Side-chain changes in a minibinder designed against an Rrf2 family transcriptional regulator

The target was an Rrf2 family transcriptional regulator from unclassified Candidatus Cloacimonadota.

Target sequence: MAINTRTEYALRALLEILNSDGEAVSAAEICRRQMLPKKYIEHLLAGLKAAALVSSTAGARGGYILARTPDQIRLHDIMQAVDDTSWELGCNGKDDKYCLGADCGLHGIWNEIAEKLHNTLQEYTLAYIFEQNKTRETT

Starting binder sequence: GDDDSDDSRRYRRRVLRRALRRYQRYAAELLRKARQEAKNPKGKDLARYYTKAYPNVRRYIRDIRRALAELSQ

This is the structural model for those sequences.
């Protein structure tokens, strides 16, 4: 199992915004510092903005800042914002014509596993990730 | 038309007021976190972020207030 590229690149973009200490960072500057494809990063930043994880500023000094403190941005929030559904686990339930409905013993198991994954993704904040990425020099 | 309809100005004003409230809440949270980190630091990089980000976000708040004032004139 590999980390979804959308989530990895979104995390790298958010870390660059964090490293700018609340000064707006352009998509171009993020791409330059992280060596990432500009068109792709602009798409991811639009998703992060729509999810209220970043805010944009207008004008010549325009760019992105965080919209929440890093401890309020969870890995799950980032994954949702960039349409990373690799963590979602569940069954179709009674909508599948071959579903046993209430007699299905597997529905509870899928829900239990999905909840554990969800809770795990809630435990990792951008703040935690930022401090664990301590080998990144601020200079 | 020309651009500067009453509906357009009202929409821009609404957007700016929502942004202003969001940035004000964010600035308040940054200040609380900066004080929290001063008492019980969890890491130097977070403490630096909270301390430096607060005045930078306040600058954007001032910019939004200026834009709102211009829409009122």

All structures and outcomes described here were computed predictions, and none was tested experimentally.

The first mutant changed Tyr49 to Trp and Lys52 to His in the binder's second helix. Its predicted affinity stood far below that of the parent, the best design so far. Tyr49 had packed against target Leu18, Asp21 and Pro70, and Lys52 against Asp21. The mutant could not be placed reliably on the target. The larger indole may have fitted poorly, or the acidic Asp21 may have suited lysine better.

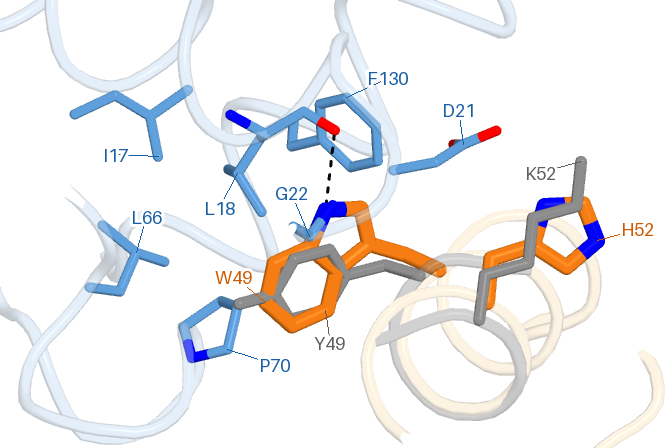
Tyr49 to Trp and Lys52 to His near target Leu18, Asp21 and Pro70, with old side chains gray, new ones orange and target residues blue. These views use one predicted model apiece and draw its polar contacts as dashes; a bond that most other predictions lack is treated as absent in the text.

With Tyr26 changed to Thr and Leu30 to Arg in the first helix, affinity was expected to fall sharply. Tyr26 had lain along target residues Leu66 to Thr69 and hydrogen-bonded to the Arg68 backbone, while Leu30 had grazed Thr69. No dependable binding mode emerged. Both changes traded nonpolar surface for polar groups, but their effects could not be separated.

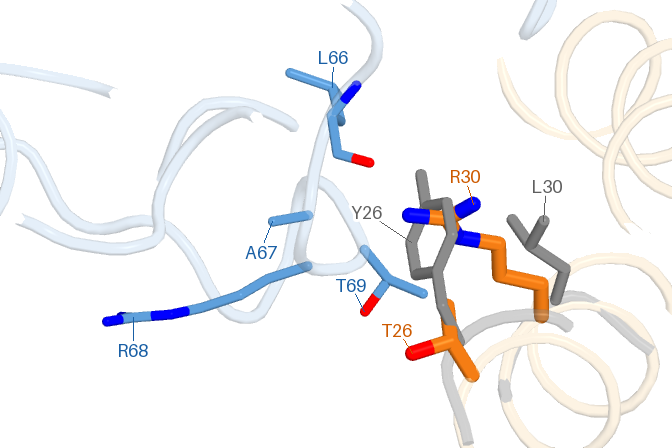
Tyr26 to Thr and Leu30 to Arg, overlaid on the parent's pose beside target Leu66, Ala67, Arg68 and Thr69.

In the mutant carrying Arg48 to Asn and Lys52 to Tyr, the modelled interaction was strongly disfavoured. Both original side chains, on the second helix, had rested against target Asp21, with Arg48 forming a salt bridge. The new complex was uncertain, but the loss of positive charge around this aspartate was a plausible cause.

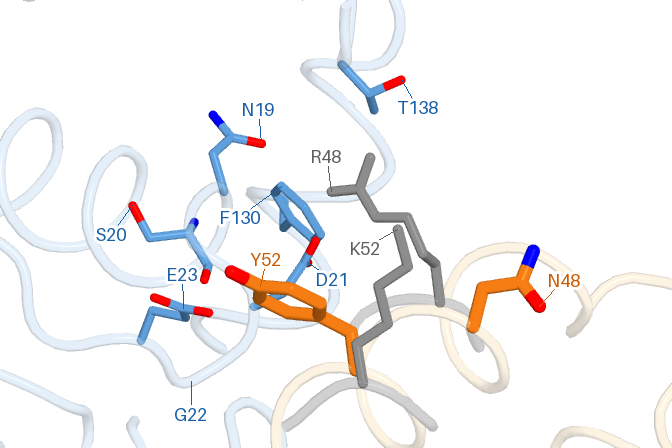
Arg48 to Asn and Lys52 to Tyr, overlaid on the parent's pose near target Asn19, Asp21 and Glu23.

When Glu29 to Thr and Ala53 to Arg were introduced, predicted binding weakened greatly. Glu29, on the first helix, had hydrogen-bonded to target Gln72, and Ala53, on the second, had made a backbone-to-backbone hydrogen bond with target Asp21. The mutant had no well-defined position. So close an approach of the main chains may have left little room for arginine.

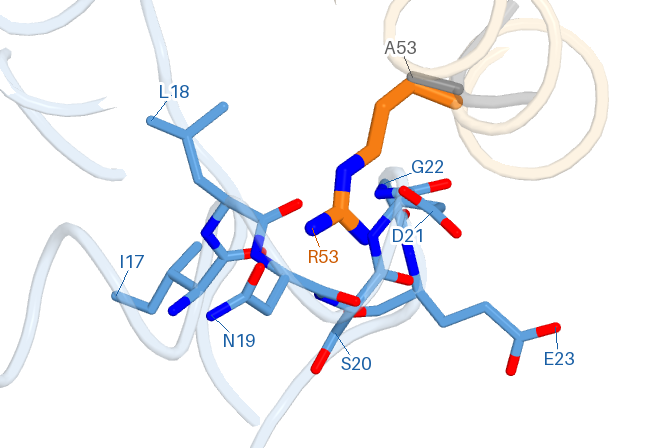
Ala53 to Arg, overlaid on the parent's pose beside target Ser20, Asp21 and Gly22.

Changing Lys33 to Trp and Tyr60 to Lys left computed affinity much diminished. Lys33, on the first helix, had packed on target Thr69 and formed a salt bridge with Asp71. Tyr60, on the second, had contacted target Thr57 and Ile65 and hydrogen-bonded to the Ala24 backbone. A charge pair and an aromatic contact were thus removed together, and no credible complex remained to show which mattered more.

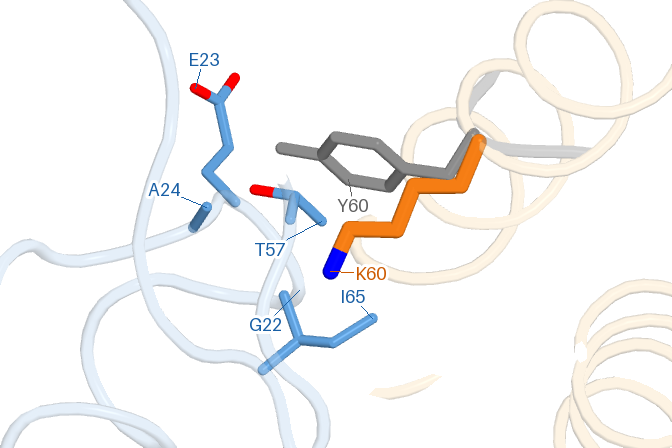
Tyr60 to Lys, overlaid on the parent's pose near target Ala24, Thr57 and Ile65.

Predicted affinity after Glu29 to Tyr and Lys33 to Gln was far below the parent's. These residues, a helical turn apart, had engaged target Gln72 and Asp71, respectively. The mutant's placement was unreliable. Neutral glutamine could not keep the salt bridge, and tyrosine may have been too bulky at position 29.

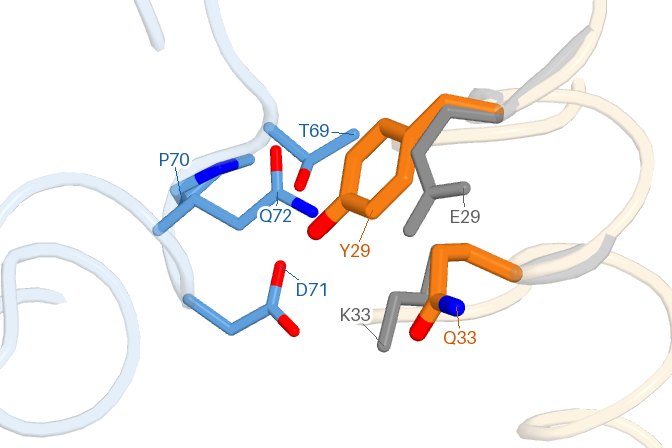
Glu29 to Tyr and Lys33 to Gln, overlaid on the parent's pose near target Thr69, Asp71 and Gln72.

With Glu29 changed to Lys and Tyr60 to Phe, affinity was expected to decrease. Phenylalanine kept the ring but lacked the hydroxyl needed for the bond to the target's Ala24 backbone, and lysine reversed the charge beside target Gln72. The binding mode was again uncertain, so neither change could be singled out.

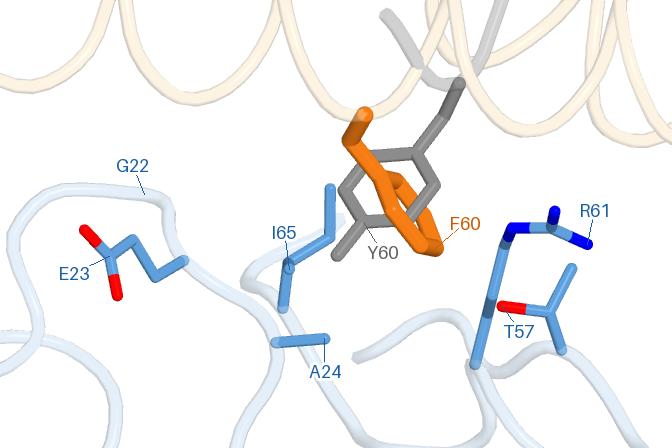
Tyr60 to Phe near target Ala24, Thr57 and Ile65.

In the mutant combining Arg22 to His with Lys33 to Gln, the predicted interaction was disfavoured. Arg22, on the first helix, had only brushed target Ser55, whereas Lys33 had paired with Asp71. No trustworthy complex was obtained. The lost salt bridge seemed the likelier cause, since every mutant lacking Lys33 had fared poorly.

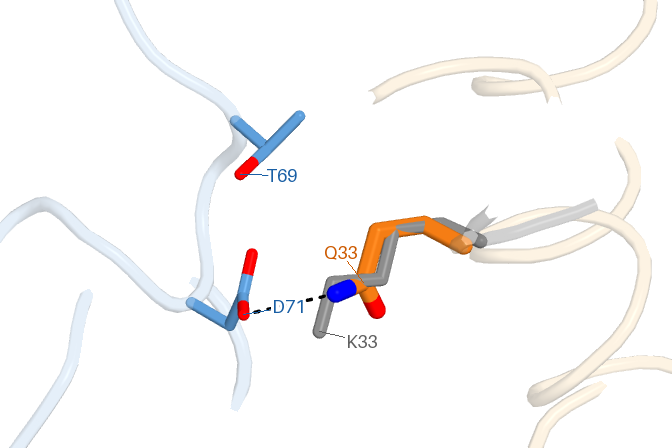
Lys33 to Gln beside target Thr69 and Asp71.

When Glu29 to Ala and Tyr60 to Arg were introduced, modelled binding stayed about the same. Ala29 gave up the hydrogen bond to target Gln72 and only skimmed Thr69. Arg60 lost the tyrosine's contacts and lay near the like-charged target Arg61. The contacts did not explain this tolerance, although it suggested that neither original residue was indispensable. The starting design remained the parent.

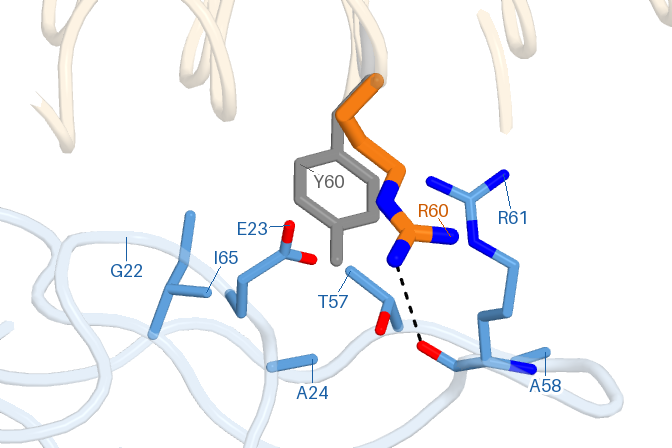
Tyr60 to Arg near target Ala24, Thr57, Arg61 and Ile65.

Changing Asp45 to Phe and Ala67 to Met, both in the second helix, improved computed affinity. Asp45 had packed on target Phe130 but placed its negative charge near Glu131. Phe45 kept the backbone hydrogen bond to Glu131 and spread along the target helix over Phe130, Glu131, Lys134 and Thr138. Binder Lys44 gained a backbone bond to Glu131, while Leu46 lost contact with Phe130. Binder position 67 made no persistent contact before or after, so relief of repulsion and broader packing at position 45 probably accounted for the gain. This mutant became the parent.

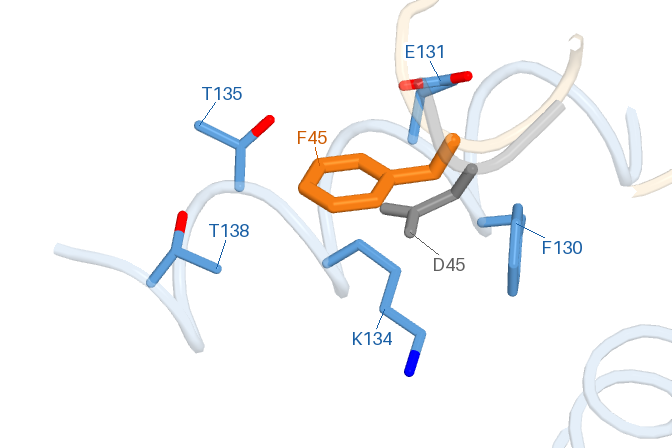
Asp45 to Phe against target Phe130, Glu131, Lys134 and Thr138.

Predicted affinity after Glu29 to Leu and Leu30 to Ser fell far below that of the new parent. Glu29 had contacted target Thr69 and Gln72, and Leu30 had lightly touched Thr69. The mutant found no convincing position. Since alanine had been tolerated at position 29, the lost Gln72 bond seemed an insufficient explanation; leucine's bulk there, or the loss of a nonpolar, helix-favouring residue at position 30, may have mattered more.

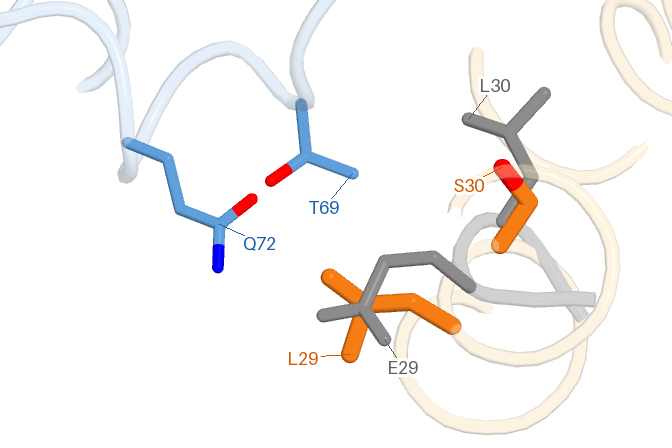
Glu29 to Leu and Leu30 to Ser near target Thr69 and Gln72.

With Tyr26 changed to Leu and Glu29 to Ala, affinity was expected to increase. Leu26 packed only on target Arg68, where tyrosine had spanned Leu66 to Thr69, and Ala29 kept just a faint contact with Thr69. Elsewhere, binder Leu46 gained packing on target Leu18 and Phe130, Tyr60 gained packing on target Ile65, and binder Arg59 was no longer close to the like-charged target Arg61. The smaller side chains may have let the binder settle better as a whole. Both changes were carried forward.

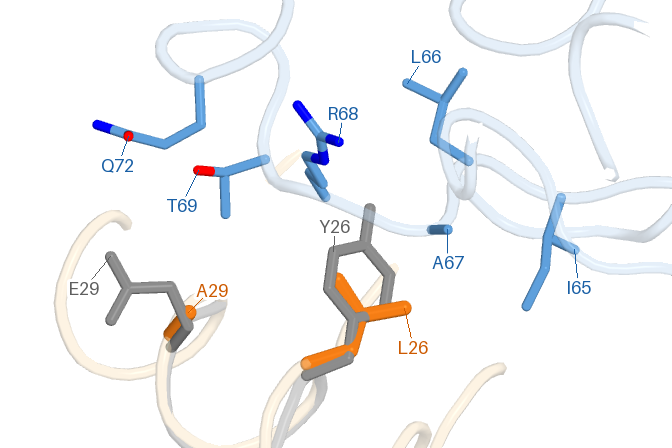
Tyr26 to Leu and Glu29 to Ala near target Arg68, Thr69 and Gln72.

In the mutant carrying Ala19 to Lys and Arg59 to Ser, the modelled interaction was favoured over the parent's. Binder Ala19, on the first helix, had made no lasting contact, but the longer lysine reached the backbone of target Ser56 in a strand. On the second helix, Arg59 had grazed target Glu23, whereas Ser59 hydrogen-bonded to target Arg61. Binder Tyr23 also gained a hydrogen bond to target Ser55, although Leu46 lost packing on Leu18 and Glu131. The new polar contacts apparently outweighed these losses, and both changes were kept.

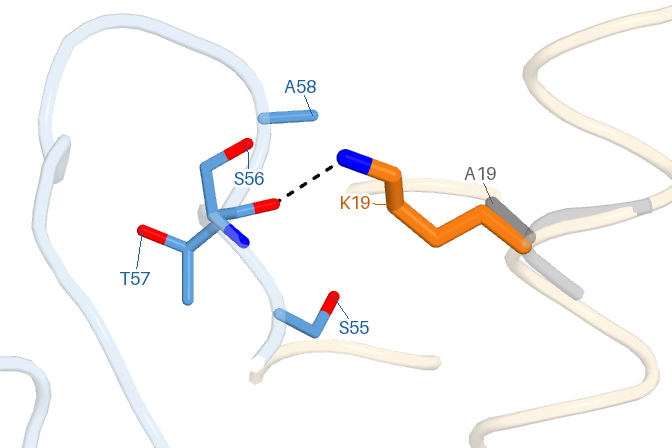
Ala19 to Lys near target Ser55, Ser56 and Thr57.

When Arg18 to Ala and Arg22 to His were introduced into the first helix, predicted binding improved. Neither arginine had held a steady contact in the parent, nor did Ala18 make one. His22, however, packed on target Ala67 and hydrogen-bonded to its backbone, as suited a compact polar ring. Binder Leu46 regained target Glu131, and Tyr49 added target Leu66. His22 was the likelier contributor, and its earlier poor showing may have reflected the accompanying loss of Lys33 or the different parent. This mutant became the parent.

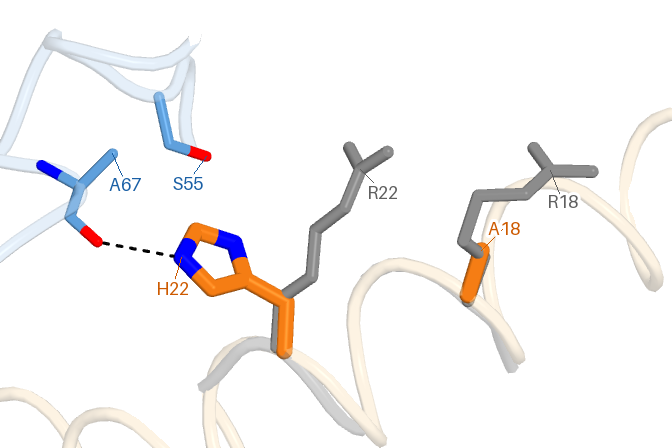
Arg18 to Ala and Arg22 to His near target Ser55 and Ala67.

Changing Leu30 to Trp and Asn56 to Tyr left computed affinity greatly diminished. Leu30 had packed on target Thr69. Asn56, on the second helix, had hydrogen-bonded to the target's Asp21 backbone and lain against Gly22 and Glu23. No reliable complex was found, possibly because large rings crowded one or both of these loop contacts.

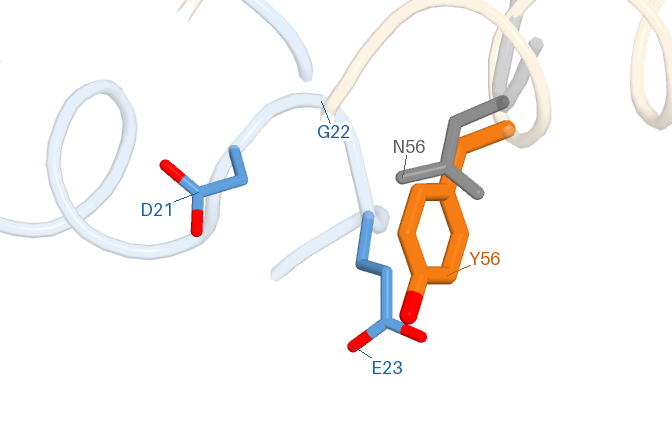
Asn56 to Tyr, overlaid on the parent's pose beside target Asp21, Gly22 and Glu23.

Predicted affinity after Phe45 to Tyr and Leu46 to Met stood about level with the parent's. Tyr45 still covered target Phe130, Glu131 and Lys134, but exchanged packing on Thr138 for a hydrogen bond. Met46 reproduced leucine's contacts with target Leu18, Pro70, Ala127, Phe130 and Glu131, and binder Lys33 gained packing on Thr69 and Asp71. These conservative changes seemed to preserve the fit, and the parent was retained.

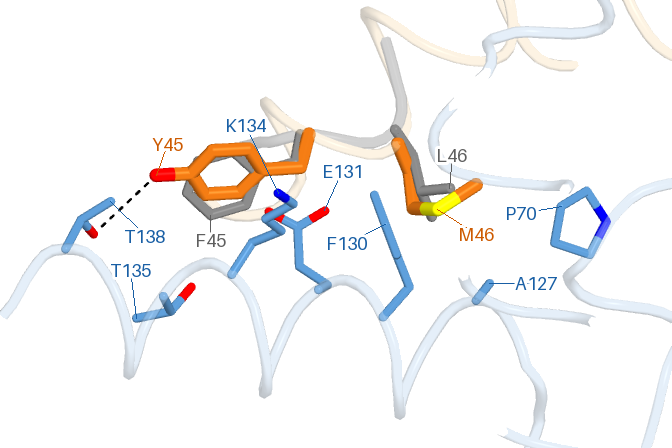
Phe45 to Tyr and Leu46 to Met near target Pro70, Phe130, Glu131 and Thr138.

The best design overall carried Arg18 to Ala, Ala19 to Lys, Arg22 to His, Tyr26 to Leu, Glu29 to Ala, Asp45 to Phe, Arg59 to Ser and Ala67 to Met, and was predicted to bind far better than the start. In its confidently modelled interface, Met67 packed on target Ala58 and Gly59, while the bond from Ser59 to target Arg61 was no longer evident.

Final binder sequence: GDDDSDDSRRYRRRVLRAKLRHYQRLAAALLRKARQEAKNPKGKFLARYYTKAYPNVRSYIRDIRRMLAELSQ

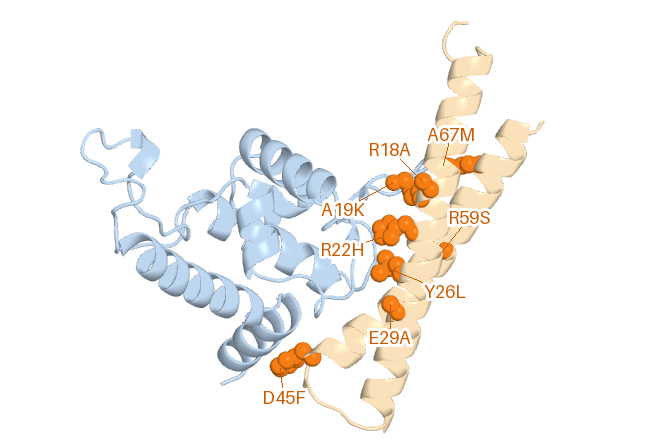
The final complex, with the target pale blue, the binder pale orange and side chains that differ from the start as orange spheres.

Taken together, the predictions favoured an aromatic residue rather than an acid at binder position 45, against the target helix bearing Phe130 and Glu131, with leucine or methionine at 46. At the target's Asp21 loop they favoured retaining basic Arg48 and Lys52, small Ala53 and hydrogen-bonding Asn56, alongside Tyr49 and Tyr50 on target Pro70. On the first helix they favoured Lys19, His22 and Tyr23 for hydrogen bonds to target Ser56, Ala67 and Ser55, leucines at 26 and 30 against target Arg68 and Thr69, alanine at 29, and Lys33 opposite target Asp71. Tyr60 contributed packing and a hydrogen bond but appeared replaceable by arginine.

The predictions argued against removing positive charge near target Asp21 or Asp71, replacing Leu30, or adding bulk at binder positions 29, 49, 53 and 56. Because every mutant carried a pair of changes, these preferences remained inferences for any single position.